The target was an SHSP domain-containing protein from the TACK group.

Target sequence: MWPERGDENTMRRRRSIFDIIREYMEEFERATEEVLSAFEQPSWNLETHSLQPLFNISVTADEVIVTADLPYADPKTLKIESVDENLIEITAKMRVKVRFEDFGVSHREGEFSSFHSRIPLPVPVDASRAKASFRRGILEVRLPRRRGYRIRVE

Starting binder sequence: MDEYLKRIVKLIKEKNYSGVRKVLREILDKEPSSYEKYYILYAYAKNYLRSPEYQKEFEEIISQ

All structures and outcomes described here were computed, and none was measured by experiment.

The first mutant carried p.Ala43Ile and p.Gln64Arg, and the predicted verdict was an impaired binder. In helix 3, the backbone of binder Ala43 had hydrogen-bonded to target Ser43. Isoleucine lay against target Ser43 and Trp44 without that bond, and binder Ile40 lost touch with target Phe100. Position 64 had no lasting contact in either form, so disturbance around helix 3 seemed the likelier cause. Neither edit was kept.

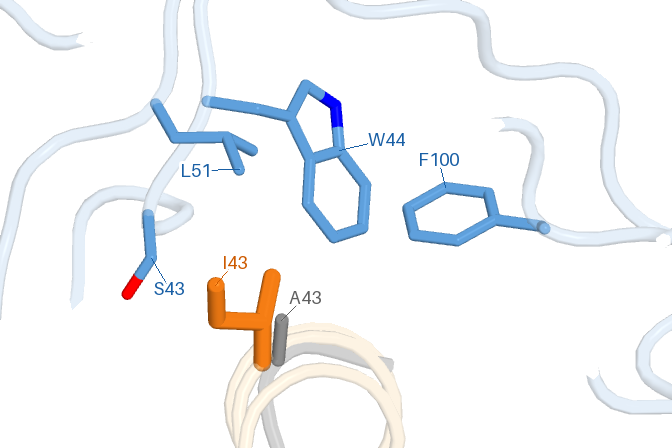
The p.Ala43Ile edit, with the old side chain in gray, the new one in orange, and target Ser43, Trp44, Leu51 and Phe100 in blue. Dashes in these pictures mark polar contacts in a single prediction; only those that persist from model to model count as bonds in the text.

Bearing p.Arg25Ile and p.Tyr39Gln, the binder was predicted to bind far less strongly. In the parent sequence, Arg25 in helix 2 rested on target Ile138. Binder Tyr39 in helix 3 sat among target Leu54, Asp69, Pro71 and Phe115 and hydrogen-bonded to the backbone there. The mutant could not be placed reliably on the target and was discarded. A polar glutamine may have suited that largely hydrophobic site poorly, although either edit could have been responsible.

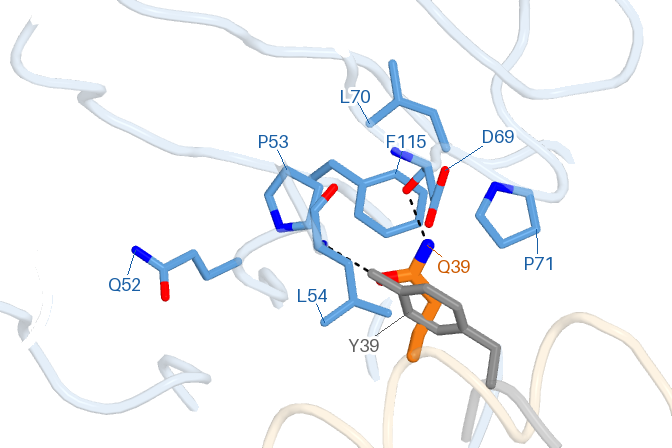
The p.Tyr39Gln edit with target Leu54, Asp69, Pro71 and Phe115.

Engineered into the parent sequence, p.Glu36Pro and p.Arg50Ile loosened predicted binding. Both lay in helix 3. Proline kept the glutamate's contact with target Tyr72 and added target Pro71, while isoleucine settled against target Glu40, which arginine had only grazed. Removing a positive charge near that acid, or the loss of contact between binder Ile40 and target Phe100, may have outweighed the gains. The pair was dropped.

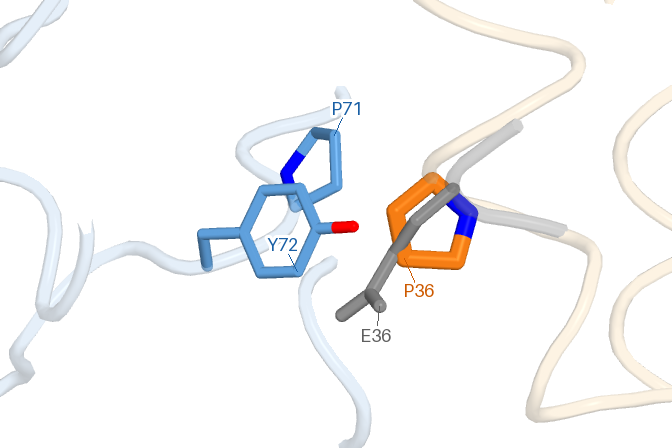
The p.Glu36Pro edit beside target Pro71 and Tyr72.

For the p.Asn47Ser mutant, the computed verdict was weaker binding. Binder Asn47 in helix 3 had lain along target Pro42, Ser43 and Trp44 and hydrogen-bonded to the Ser43 backbone. Serine kept the bond but packed only against Trp44. The hydrogen bond alone was apparently no substitute for the reach of the larger side chain, and asparagine stayed.

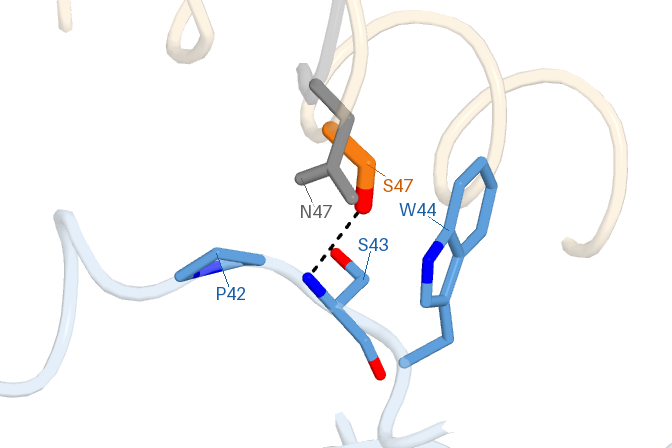
The p.Asn47Ser edit with target Pro42, Ser43 and Trp44.

With p.Ile61Met, the binder was expected to bind with about the same strength. Isoleucine in helix 4 had touched Gly104 and Val105 in a target loop, whereas methionine touched only Val105. This site appeared to accept either hydrophobic side chain, and the parent sequence was retained.

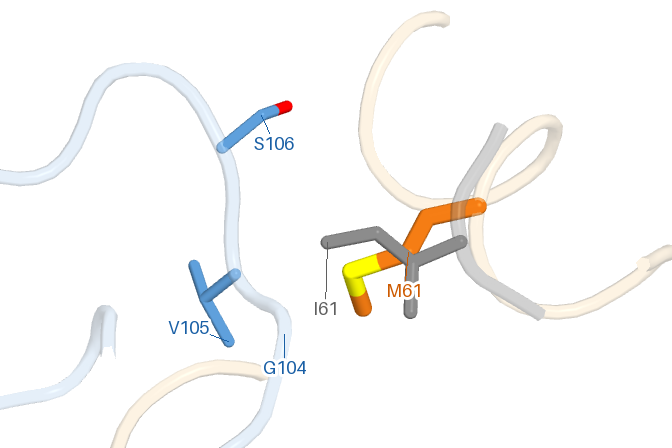
The p.Ile61Met edit near target Gly104, Val105 and Ser106.

Introduced together, p.Arg21Tyr and p.Tyr42Leu weakened modelled binding. Binder Arg21 in helix 2 had hydrogen-bonded to target Thr67 and formed a salt bridge with target Asp69. Tyrosine spread further over these strands, and leucine at binder position 42 still met target Leu54. However, the binder shifted, and its Lys46 lost hydrogen bonds to the backbone of target Phe39 and Gln41. Accommodating the ring may have cost contacts elsewhere, and both edits were set aside.

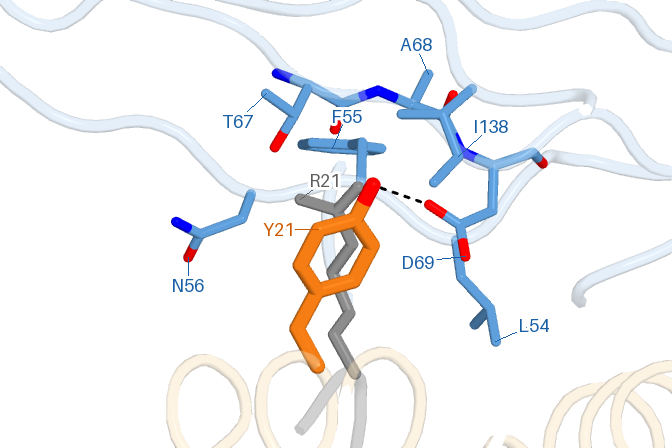
The p.Arg21Tyr edit with target Leu54, Phe55, Asn56, Thr67 and Asp69.

The mutant combining p.Tyr35Arg and p.Lys46Ser was predicted to be severely impaired. In helix 3 of the parent sequence, Tyr35 had leaned on target Pro71, and Lys46 had bonded to the backbone of target Phe39 and Gln41. No dependable arrangement of the mutant complex emerged. Serine was probably too short to replace the lysine, but its effect could not be separated from the loss of the aromatic ring. Neither edit went forward.

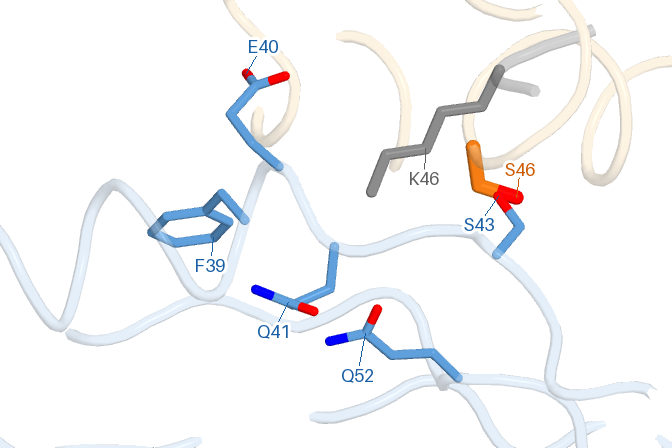
The p.Lys46Ser edit, with the mutant laid onto the earlier pose, near target Phe39, Glu40, Gln41 and Gln52.

Carrying p.Arg21Gln alone, the binder was predicted to bind far more strongly. Glutamine preserved the arginine's contact with target Leu54 and its hydrogen bonds to the backbone and side chain of target Thr67. It gave up packing against target Phe55 and Thr67 and replaced the salt bridge to target Asp69 with a hydrogen bond. Binder Tyr35 now also bonded to Asp69. A compact, neutral amide seemed to satisfy these polar groups with less crowding. This mutant became the parent sequence.

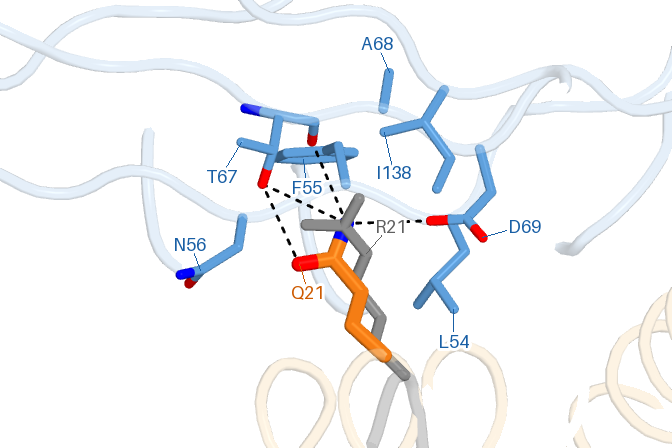
The p.Arg21Gln edit with target Leu54, Phe55, Thr67 and Asp69.

Built into the new parent sequence, p.Arg25Tyr and p.Lys46Tyr loosened computed binding. Binder position 25 stayed on target Ile138, but the salt bridge that arginine now made with target Asp69 became a hydrogen bond. Binder Tyr46 rested on target Ser43 in place of the lysine's backbone bonds, and the binder moved. Rigid rings were plausibly poor substitutes for flexible, charged side chains at one or both sites, and the edits were rejected.

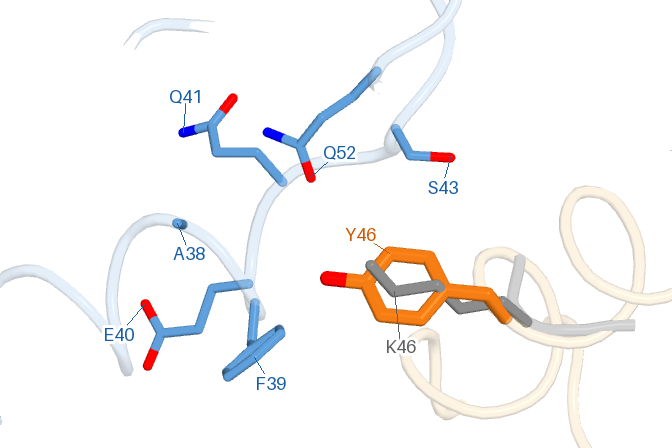
The p.Lys46Tyr edit with target Phe39, Gln41, Ser43 and Gln52.

For p.Leu24Met with p.Ile40Ser, the predicted verdict was an equivalent binder. Binder position 24 only skimmed target Leu54 and Asp69 in either form. Binder Ile40 had nestled among target Tyr72, Val98, Phe100 and Phe103; serine lost Val98, stayed against the phenylalanines and hydrogen-bonded to Tyr72. The polar gain may have offset the smaller hydrophobic surface. The parent sequence was unchanged.

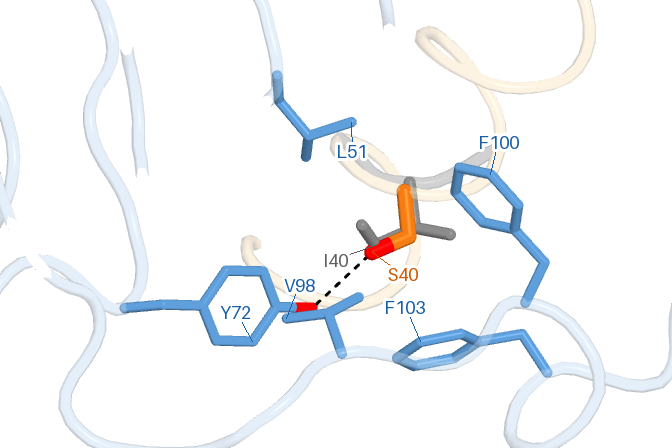
The p.Ile40Ser edit among target Tyr72, Val98, Phe100 and Phe103.

Bearing p.Leu28Asp and p.Tyr39Val, the binder had much the same predicted affinity. In helix 2, Leu28 had touched target Arg136 and Ile138, whereas aspartate formed a salt bridge with Arg136. Valine kept target Asp69 and Pro71 but no longer reached target Leu54 or Phe115. A smaller hydrophobic residue may have been tolerable, or the new charge pair may have compensated. Neither edit was adopted.

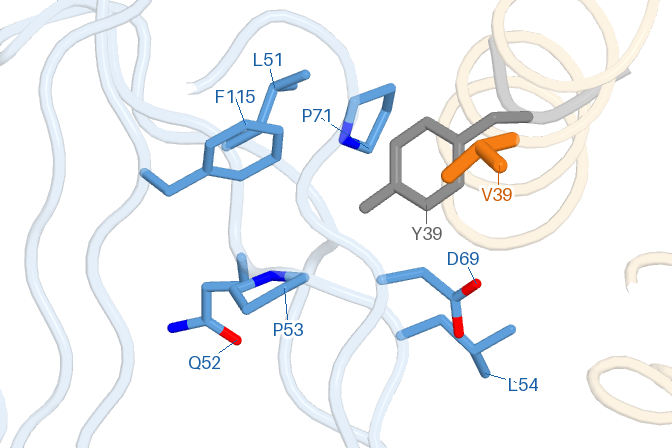
The p.Tyr39Val edit with target Leu54, Asp69, Pro71 and Phe115.

Engineered into the parent sequence, p.Glu36Leu and p.Tyr44Phe tightened predicted binding. Leucine gave up the glutamate's salt bridge with target Arg95 but extended its packing from target Tyr72 to Pro71 and Val98. Phenylalanine kept the tyrosine's contacts with target Trp44, Phe100 and Val105 and added Phe103. Both edits made helix 3 less polar, which probably suited this hydrophobic surface, although their shares were not separated. Both were carried forward.

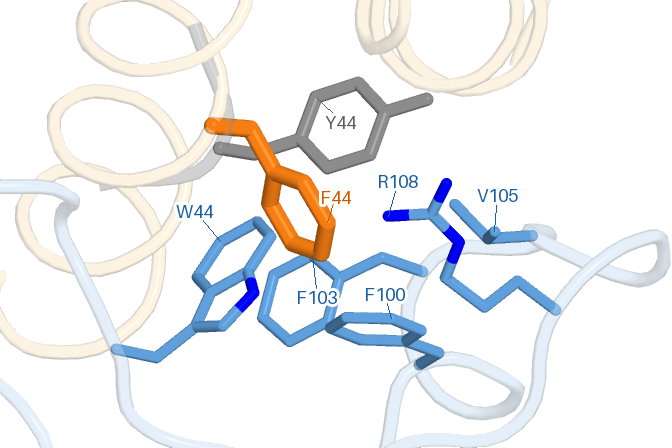
The p.Tyr44Phe edit among target Trp44, Phe100, Phe103 and Val105.

The next mutant combined p.Tyr39Arg and p.Phe44Leu, and the computed verdict was a greatly impaired binder. Arginine touched target Leu54 and bonded to the backbone of target Gln52, but abandoned target Asp69, Pro71 and Phe115. Of the phenylalanine's partners, leucine retained only target Trp44, and the binder changed position. A charge at one hydrophobic site and a smaller side chain at the other likely unseated helix 3. The pair was discarded.

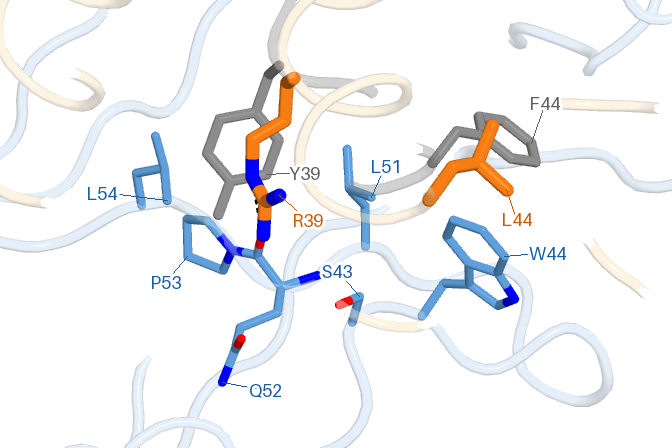
The p.Tyr39Arg and p.Phe44Leu edits, with the old binder laid onto the new pose, near target Trp44, Gln52 and Leu54.

With p.Gln21His and p.Lys56Thr, the binder was expected to bind less strongly. Histidine touched more of the target, including Phe55 and Asn56, and still bonded to target Asp69, but it lost the glutamine's hydrogen bonds to target Thr67. Binder position 56 in helix 4 met target His107 either way. The missing Thr67 bonds thus offered the likelier explanation, and the parent sequence stood.

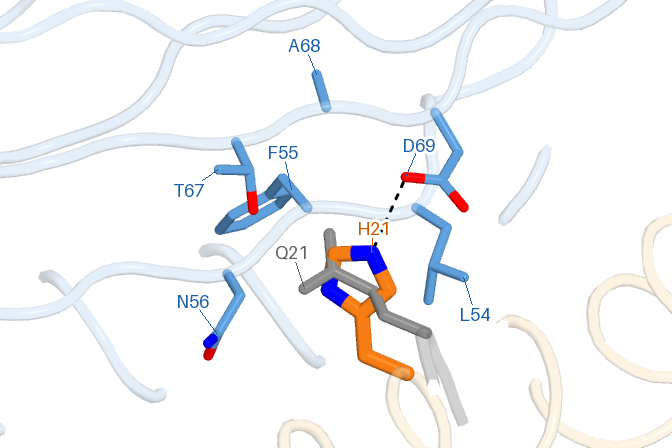
The p.Gln21His edit with target Leu54, Phe55, Asn56, Thr67 and Asp69.

Added to the parent sequence, p.Ala43Leu and p.Tyr54Leu roughly preserved modelled binding. Binder Leu43 kept the backbone hydrogen bond to target Ser43 and packed against target Ser43 and Leu51 instead of Trp44. In the binder's loop, Tyr54 had lain against target Trp44 and Arg108, while leucine found no stable partner. Gains and losses appeared to cancel, and neither edit was kept.

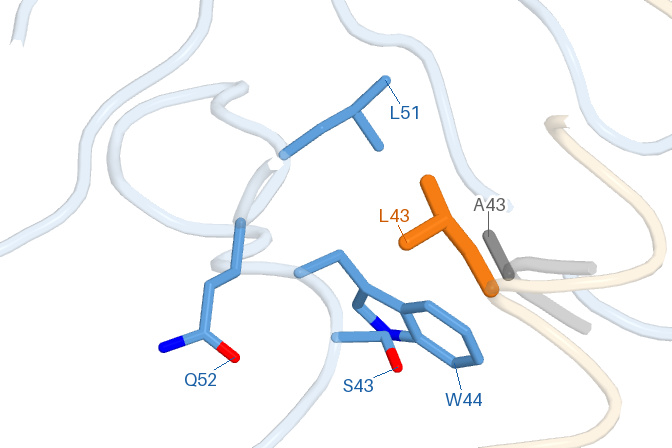
The p.Ala43Leu edit with target Ser43, Trp44, Leu51 and Gln52.

The p.Gln64Asn mutant was computed to be an equivalent binder. The binder's terminal glutamine had by now come to touch target Phe103, and the shorter asparagine made no persistent contact. That interaction at the chain end probably contributed little, and the edit was not taken up.

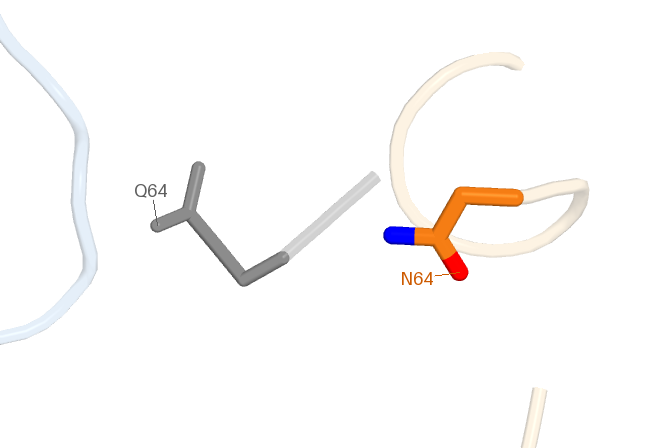
The p.Gln64Asn edit, with the old binder laid onto the new pose and no target residue close enough to be drawn.

Bearing p.Asp29Glu, the binder bound with essentially unchanged predicted strength. Either acid at this helix 2 position formed a salt bridge with target Arg136, suggesting that the flexible arginine could accommodate both lengths. Aspartate remained in the parent sequence.

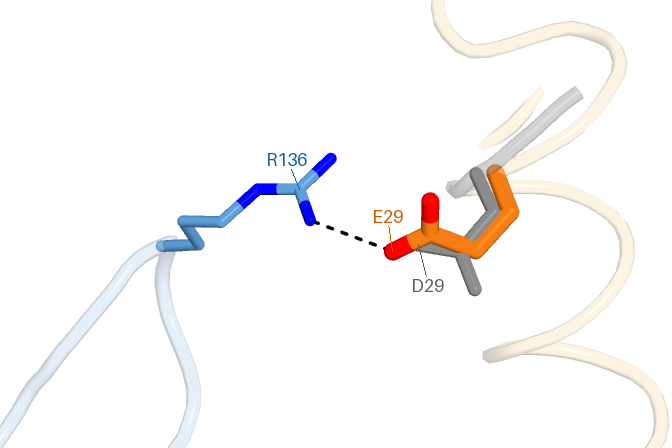
The p.Asp29Glu edit beside target Arg136.

Introduced into the parent sequence, p.Lys15Tyr and p.Tyr39Phe strengthened predicted binding. In a binder loop, Lys15 had formed a salt bridge with target Glu40, which tyrosine only brushed. Binder Phe39 lost the tyrosine's hydrogen bonds to the target backbone but kept target Leu54, Asp69, Pro71 and Phe115 and added Pro53. Binder Gln21 took up a bond to the Leu54 backbone, which may have made the hydroxyl dispensable. Neither edit was tested alone, and both were kept.

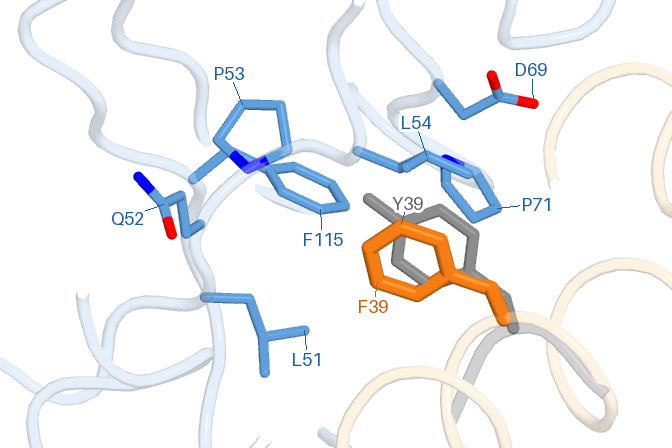
The p.Tyr39Phe edit with target Pro53, Leu54, Asp69, Pro71 and Phe115.

This last mutant was the best design overall and was predicted to bind far more strongly than the starting binder, with a confidently modelled interface. It carried p.Lys15Tyr, p.Arg21Gln, p.Glu36Leu, p.Tyr39Phe and p.Tyr44Phe.

Final binder sequence: MDEYLKRIVKLIKEYNYSGVQKVLREILDKEPSSYLKYFILYAFAKNYLRSPEYQKEFEEIISQ

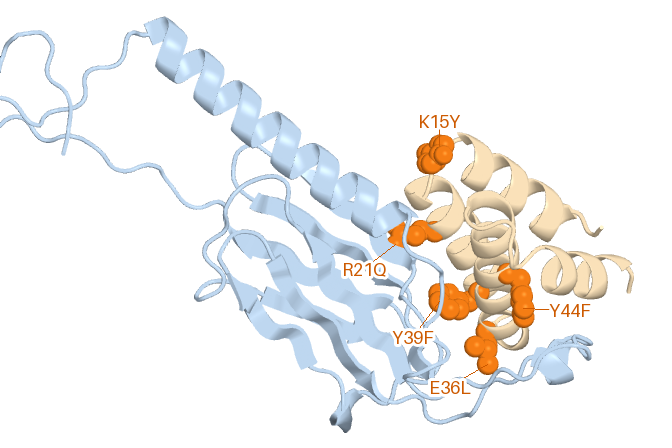
The whole final complex, with the target in pale blue, the binder in pale orange and the side chains that differ from the start as orange spheres.

Against this target, the predictions favored a hydrophobic face on helix 3. Binder Leu36 covered target Pro71, Tyr72 and Val98; binder Phe39 sat among target Leu54, Pro71 and Phe115; and binder Phe44 joined target Trp44, Phe100 and Phe103. Each arrived in a paired edit, so the pattern was better supported than any single choice.

Around that face, the predictions favored polar side chains of suitable reach. The clearest were binder Gln21, bonding to target Thr67 and Asp69, and binder Asn47, lying along target Ser43 and Trp44. The best design also kept its Lys46 against the backbone of target Phe39 and Gln41, its Arg25 beside target Asp69, and an acid at position 29 facing target Arg136. Binder positions 24, 28, 40, 54 and 61 tolerated the changes tried.

The changes to avoid, according to the predictions, were serine at binder position 47 and, on the less certain evidence of paired edits, rings at 21, glutamine or arginine at 39, proline at 36, isoleucine at 43, loss of the ring at 44, and replacement of Arg25 or Lys46. Touching more of the target did not in itself improve predicted binding; the favored designs fitted the hydrophobic surface while keeping the polar anchors around it in place.